Swaps in a nanobody against an EfeO-type cupredoxin-like domain

The target is an EfeO-type cupredoxin-like domain-containing protein from a Deltaproteobacteria bacterium.

Target sequence: MSKQKERTVVIAIKPNERVRNAYDFTYEPTTVHVLAGDKLRFELKDTSLESAFLLFDTPVSNGAFQIAVGSKASPEGKMASFPQSGVHHYRFVGIHEGELIADAYCPSVIVH

Starting nanobody, numbered sequentially along the chain: EVQLVESGGGLVQAGGSLRLSCVASGITLSGNILAWYRQPPGNERDWVATIYKSRSIYADSVKGRFTVSRDNAKNTLYLQMNSLEPEDTATYYCWDINNGIWGQGTLVTVSS

Co-folded model of the target and the binder:
Amino acid sequence: MSKQKERTVVIAIKPNERVRNAYDFTYEPTTVHVLAGDKLRFELKDTSLESAFLLFDTPVSNGAFQIAVGSKASPEGKMASFPQSGVHHYRFVGIHEGELIADAYCPSVIVH
Amino acid sequence: EVQLVESGGGLVQAGGSLRLSCVASGITLSGNILAWYRQPPGNERDWVATIYKSRSIYADSVKGRFTVSRDNAKNTLYLQMNSLEPEDTATYYCWDINNGIWGQGTLVTVSS
């Protein structure tokens, strides 16, 4: 049988070099595939944020629509499960140096 | 007791305007990330807008027509909706993302 790997989405944020006060986001991977009931770990590489959340279009873990992710106060990754099959999008928001940062791009979780 | 209460929904003709209010009690909204979501009949909740301090971001479908704002002295979040279209028909929810608290919703119906 293949080796067991924990599925993890790693999120990184860096300042946009062309637009002041704008940020670039990377998601590895931007689309992740899981079976219903599987758990995903979400990790934020940059822990300098005051707060950070992933906002889902469907309830995840315990019926919540949001997960607090690796900020300065809580740097560890967060597990979430997706009970409903389908294509689900999520959105990043956070606070960095007192300013709202958010990504217009919405990565996805495809639940089979 | 902590709650968010939306008001201002109702029936409006296409092209019309409405202003929604979301009043918080038991918590202070200043310093939090706040959002408006909407749930069209028979559909999942869709993101509308997010606000933190003076910075706001909007879904493409409402950009230029909707404006989110807040009055910290009244502990109230607002959504000004202009140039309404039938596809804006939904129950509108305010959300305090930091505390994970939703309002109970206010119904907006846009007739053609």

All structures and binding effects described here are computed predictions, not measurements.

If only gains in binding count, does the binder swap Ile33Trp qualify? It does not; predicted binding falls steeply. Ile33, in CDR1, rests against the target's Phe53 and Ile95, and with tryptophan there the model finds no reliable pose. The large ring probably does not fit, and the starting design remains the reference.

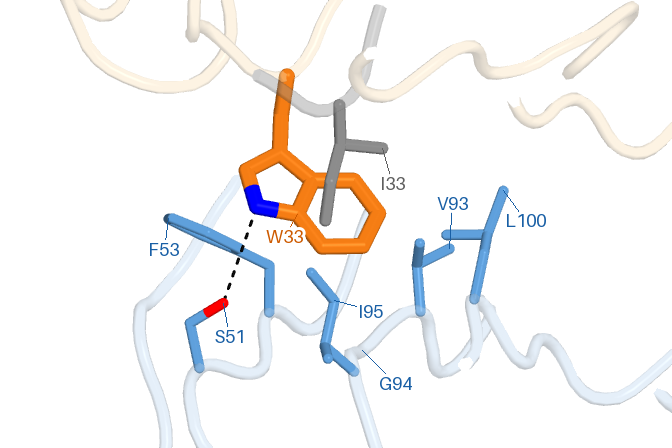
Ile33Trp near target Phe53, Ile95 and Leu100, with the old side chain gray, the new one orange and target residues blue. These views use one predicted model apiece and draw its polar contacts as dashes; only those that persist from model to model count as bonds in the text.

How does Ile57Val with Asn98Lys rate? Neutral, by prediction, so neither is kept. In CDR2, valine sits against target Ala102, which isoleucine only grazed. In CDR3, lysine contacts target Phe53 as asparagine did, suggesting some tolerance there.

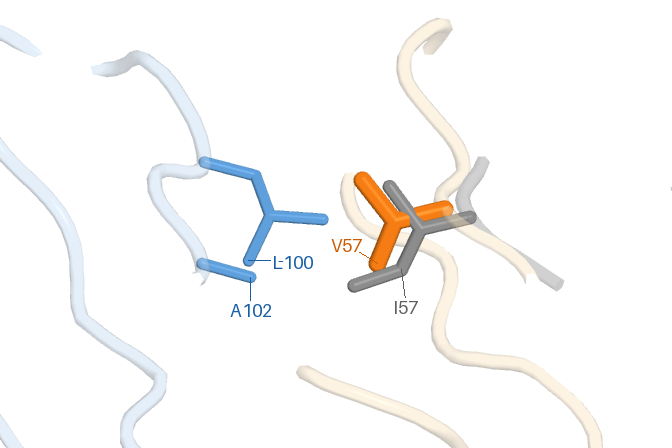
Ile57Val beside target Leu100 and Ala102.

Could Tyr52Lys with Arg55Ile weaken the interaction? Yes, it is predicted to weaken it greatly. In the reference's CDR2, Tyr52 covers target Ile95 and Leu100, and Arg55 also leans on Leu100. The variant has no dependable pose. A charged chain may be a poor substitute for a ring on this nonpolar patch, though either swap could be responsible.

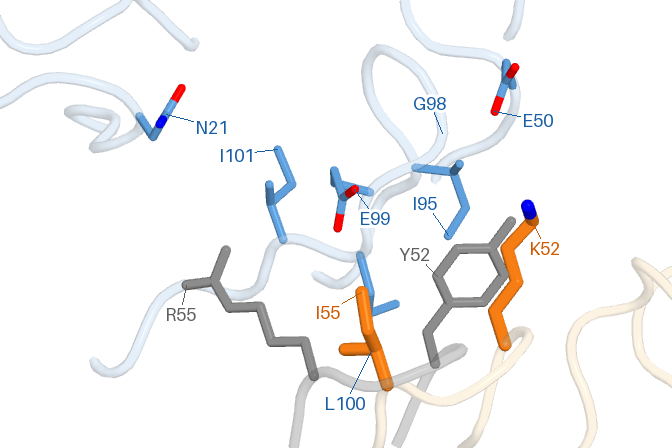
Tyr52Lys and Arg55Ile near target Ile95, Glu99 and Leu100.

Is the variant with Arg55Tyr and Gly100Gln a stronger binder? No, it is predicted to be far weaker. The swaps replace the flexible arginine on target Leu100 and a CDR3 glycine that brushes target Gln66. No convincing complex forms in the model, so the contacts cannot say which matters.

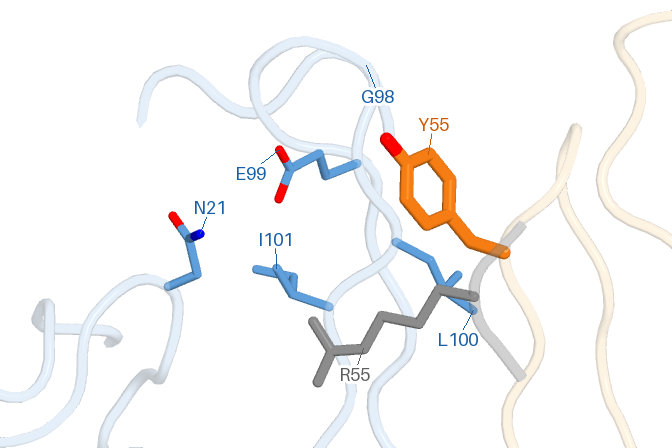
Arg55Tyr near target Glu99, Leu100 and Ile101.

Does Tyr52Arg with Gly100Val qualify as an improvement? No, computed binding drops sharply, and the model cannot place the binder reliably. Arginine brings charge to the target's Ile95 and Leu100, while valine restricts the backbone near target Gln66. Either could be costly.

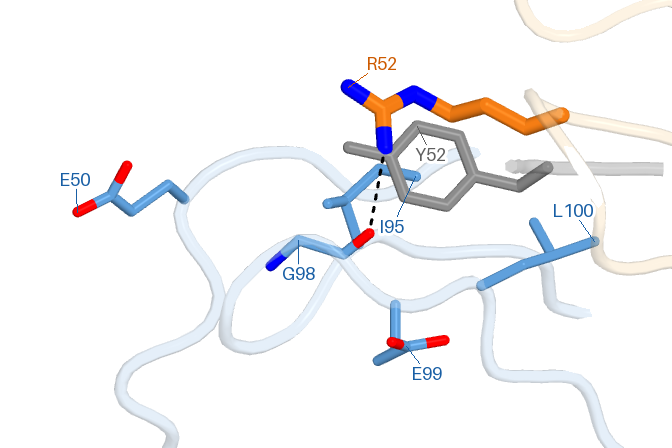
Tyr52Arg near target Ile95, Gly98 and Leu100.

What rating does Ser54Lys with Arg55Lys earn? Beneficial, according to the prediction, and this variant becomes the reference. Binder position 54, in CDR2, makes no lasting contact before or after. Lys55 only skims target Glu99 and Leu100, whereas arginine lay against Leu100. Extra positive charge near Glu99 might help, but the contacts do not explain the gain.

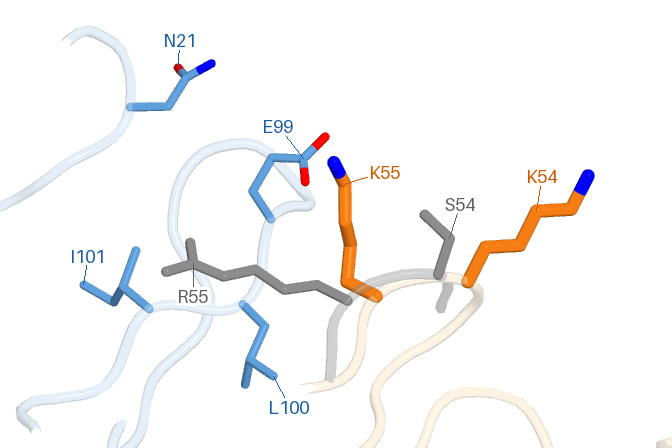
Arg55Lys and Ser54Lys with target Glu99, Leu100 and Ile101.

Could Ile97Leu with Asn99Thr loosen binding? Yes, a large loss is predicted. In CDR3, Ile97 nestles against target Phe53 and Leu55 and makes a backbone hydrogen bond to target Gln66, which the binder's Asn99 just reaches. The variant yields no trustworthy pose. Leucine branches differently from isoleucine, which may matter in a snug site, but the threonine cannot be ruled out.

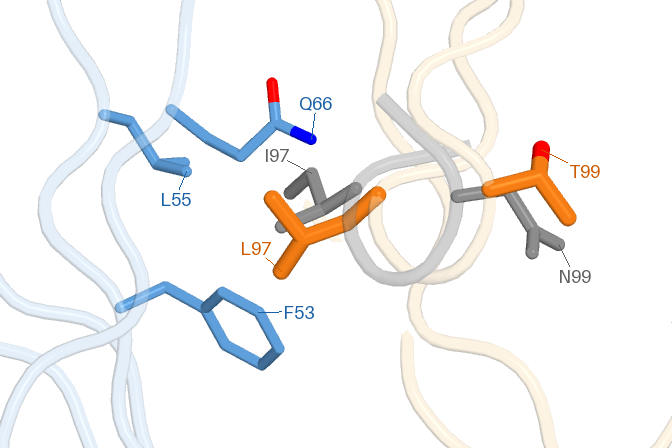
Ile97Leu and Asn99Thr near target Phe53, Leu55 and Gln66.

Do Trp95Tyr and Gly100Asn make a stronger binder? No, it is expected to bind about as well, and the reference stands. In CDR3, Trp95 spans target Leu55, Phe65 and Gln66, while the smaller tyrosine keeps only Gln66. Asn100 reaches target Ala64, and the binder's framework Glu44 no longer sits near the like-charged target Asp57. Gains and losses may cancel.

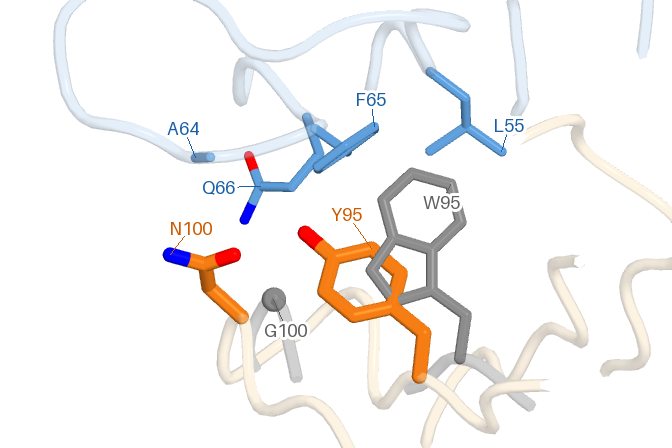
Trp95Tyr and Gly100Asn near target Leu55, Ala64, Phe65 and Gln66.

If a variant must improve binding to be kept, does Tyr52Gln with Lys53Thr make the cut? It does not; predicted binding is much lower, with no settled pose. The binder's Lys53, in CDR2, only grazes target Gly98, so losing the tyrosine ring from target Ile95 and Leu100 seems the likelier cause.

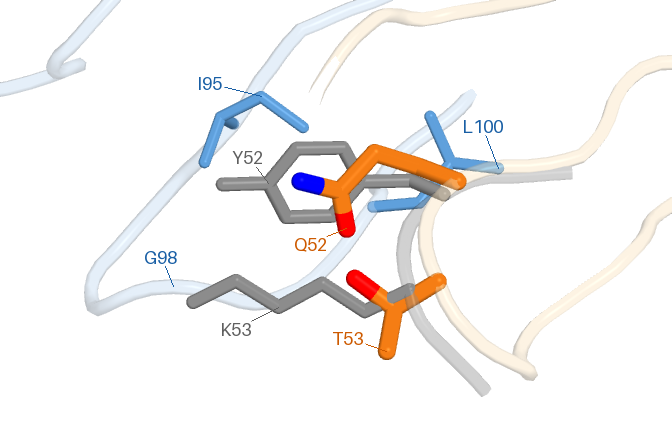
Tyr52Gln and Lys53Thr near target Ile95, Gly98 and Leu100.

How does Asn98Tyr rate on its own? Very harmful, the model predicts. Asn98 lightly touches target Phe53 and Gln66 in the reference, yet tyrosine leaves the binder without a reliable pose. Since flexible lysine was tolerated here earlier, the rigid ring may be the problem rather than length.

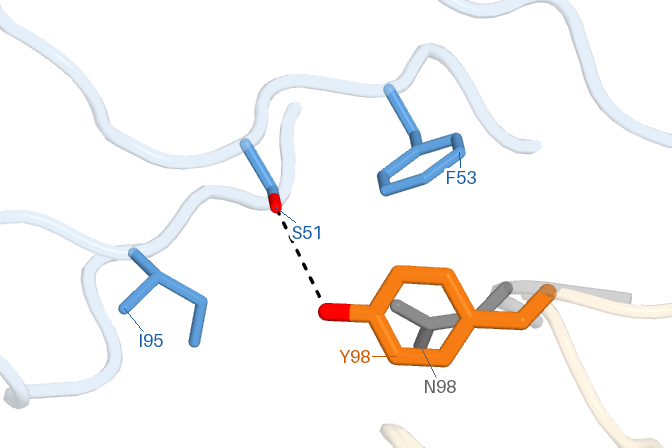
Asn98Tyr near target Ser51, Phe53 and Ile95.

Might Tyr52Trp with Gly100Thr weaken the interaction? Yes, and by a wide predicted margin. Tryptophan offers a larger ring to target Ile95 and Leu100, and threonine adds a branched side chain near target Gln66. No credible pose emerges. Either crowding or a stiffer loop could explain it.

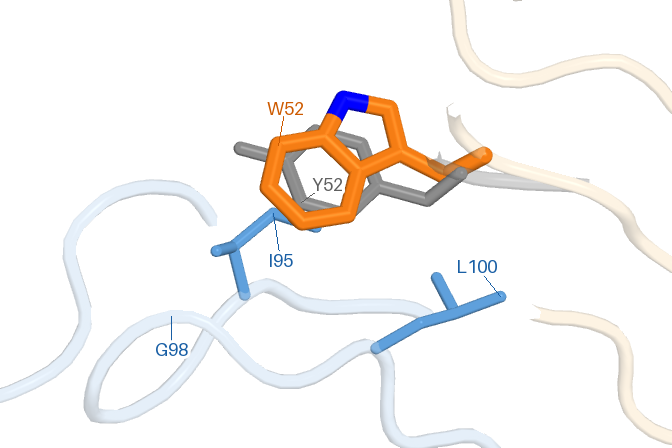
Tyr52Trp near target Ile95, Gly98 and Leu100.

Is the variant with Tyr52Phe and Ile97Phe stronger? No, it is computed to be far weaker and has no secure pose. Binder position 52 loses only a hydroxyl, while position 97 must fit a ring against target Phe53 and Leu55. The latter looks more disruptive, though the pair does not separate them.

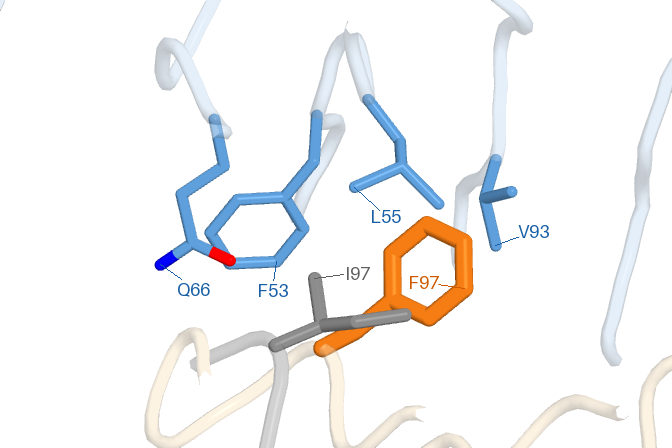
Ile97Phe near target Phe53, Leu55, Gln66 and Val93.

Does Gly100Asp alone qualify as a gain? It qualifies; predicted binding goes up, and this is the new reference. Where glycine merely brushed target Gln66, aspartate lies against target Ala64 and Gln66 and hydrogen-bonds to the backbone of Phe65. A short polar side chain seems suited to this target loop, consistent with asparagine reaching Ala64 earlier.

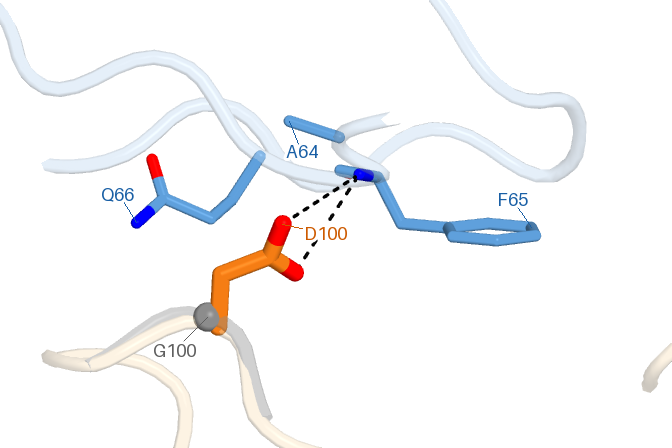
Gly100Asp beside target Ala64, Phe65 and Gln66.

How should Ile97Trp with Asp100Val be rated? Strongly harmful, by prediction, with no dependable pose. Tryptophan adds bulk where isoleucine fitted against target Phe53 and Leu55, and valine's side chain cannot make aspartate's hydrogen bond to target Phe65. Both may contribute.

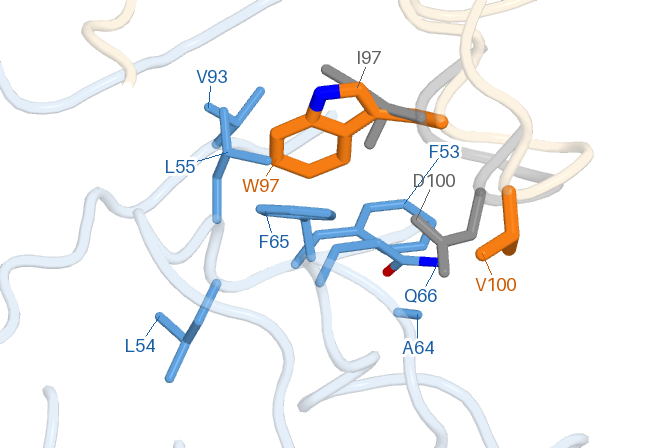
Ile97Trp and Asp100Val near target Phe53, Leu55, Phe65 and Gln66.

Could Thr50Trp with Lys53Arg weaken binding? Unlikely; it is predicted to strengthen it, and both swaps enter the reference. In CDR2, Thr50 touched only target Leu100, whereas tryptophan stretches across target Leu55, Arg91, Val93 and Ala102. The binder's Ile33 now also meets Leu100. Arg53 just reaches target Gly98, where lysine now had no steady contact. The ring's broad coverage of the target's strands probably drives the gain, although it is not tested alone.

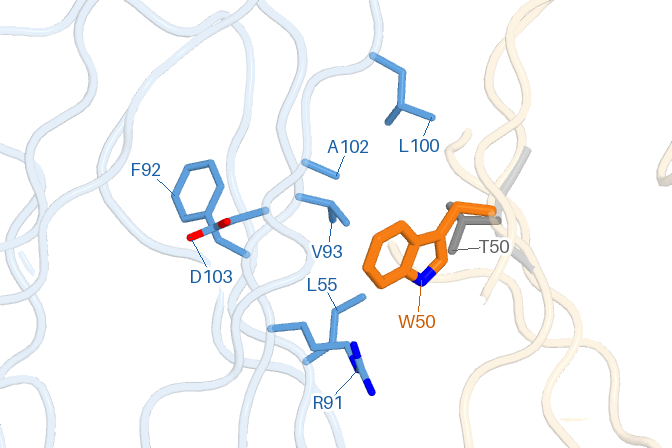
Thr50Trp near target Leu55, Arg91, Val93 and Ala102.

Do Tyr52His and Ile97Trp give a stronger binder? No, a much weaker one is predicted, and the pose shifts. Histidine trades tyrosine's contacts with target Ile95 and Gly98 for Glu99, staying on Leu100 and hydrogen-bonding to its backbone. Trp97 leaves target Phe53, Leu55 and Gln66 for Ile95 and a hydrogen bond to Ser51. The binder's Tyr37 gains a hydrogen bond to target Gln66, but its Ile33 loses Phe53 and its Trp50 loses Arg91 and Ala102. The new polar contacts apparently cannot repay the lost packing.

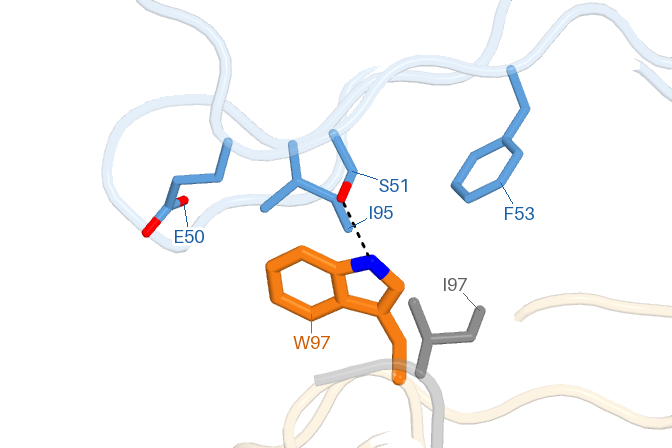
Ile97Trp near target Ser51, Phe53 and Ile95, with the old binder laid onto the new pose.

The best design carries Thr50Trp, Lys53Arg, Ser54Lys, Arg55Lys and Gly100Asp. It is predicted to bind far better than the start, with a confidently modelled interface.

Final sequence: EVQLVESGGGLVQAGGSLRLSCVASGITLSGNILAWYRQPPGNERDWVAWIYRKKSIYADSVKGRFTVSRDNAKNTLYLQMNSLEPEDTATYYCWDINNDIWGQGTLVTVSS

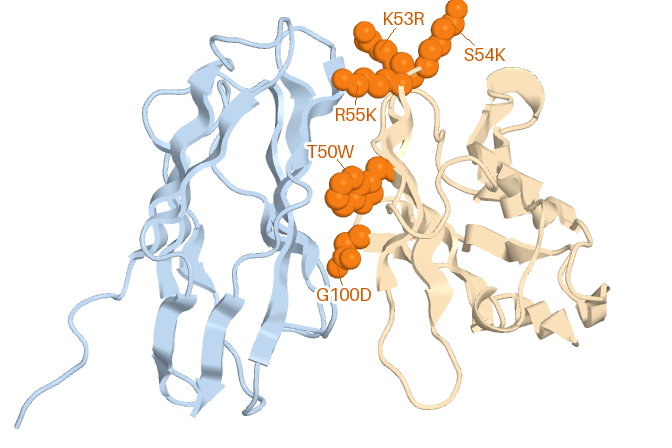
The final complex, with the target pale blue, the binder pale orange and side chains that differ from the start as orange spheres.

The predictions favor a binder that covers the target's exposed nonpolar strands with closely fitted side chains. Binder Ile33 and Ile97 flank target Phe53, Tyr52 covers Ile95 and Leu100, and a large ring at position 50 reaches from Leu55 to Ala102. Trp95, along with framework Arg45 and Trp102, packs around target Phe65, while Trp47 meets target Arg91.

At the edges, the predictions favor polar residues: a short one such as aspartate at binder position 100, beside target Ala64 and Gln66, and lysines at 54 and 55, the latter hydrogen-bonding to the target's Leu100 backbone in the final model. They argue against tryptophan at 33 and tyrosine at 98. They also favor leaving Tyr52 and Ile97 alone, since every variant that changes either is predicted to be much worse, though always with a second swap present.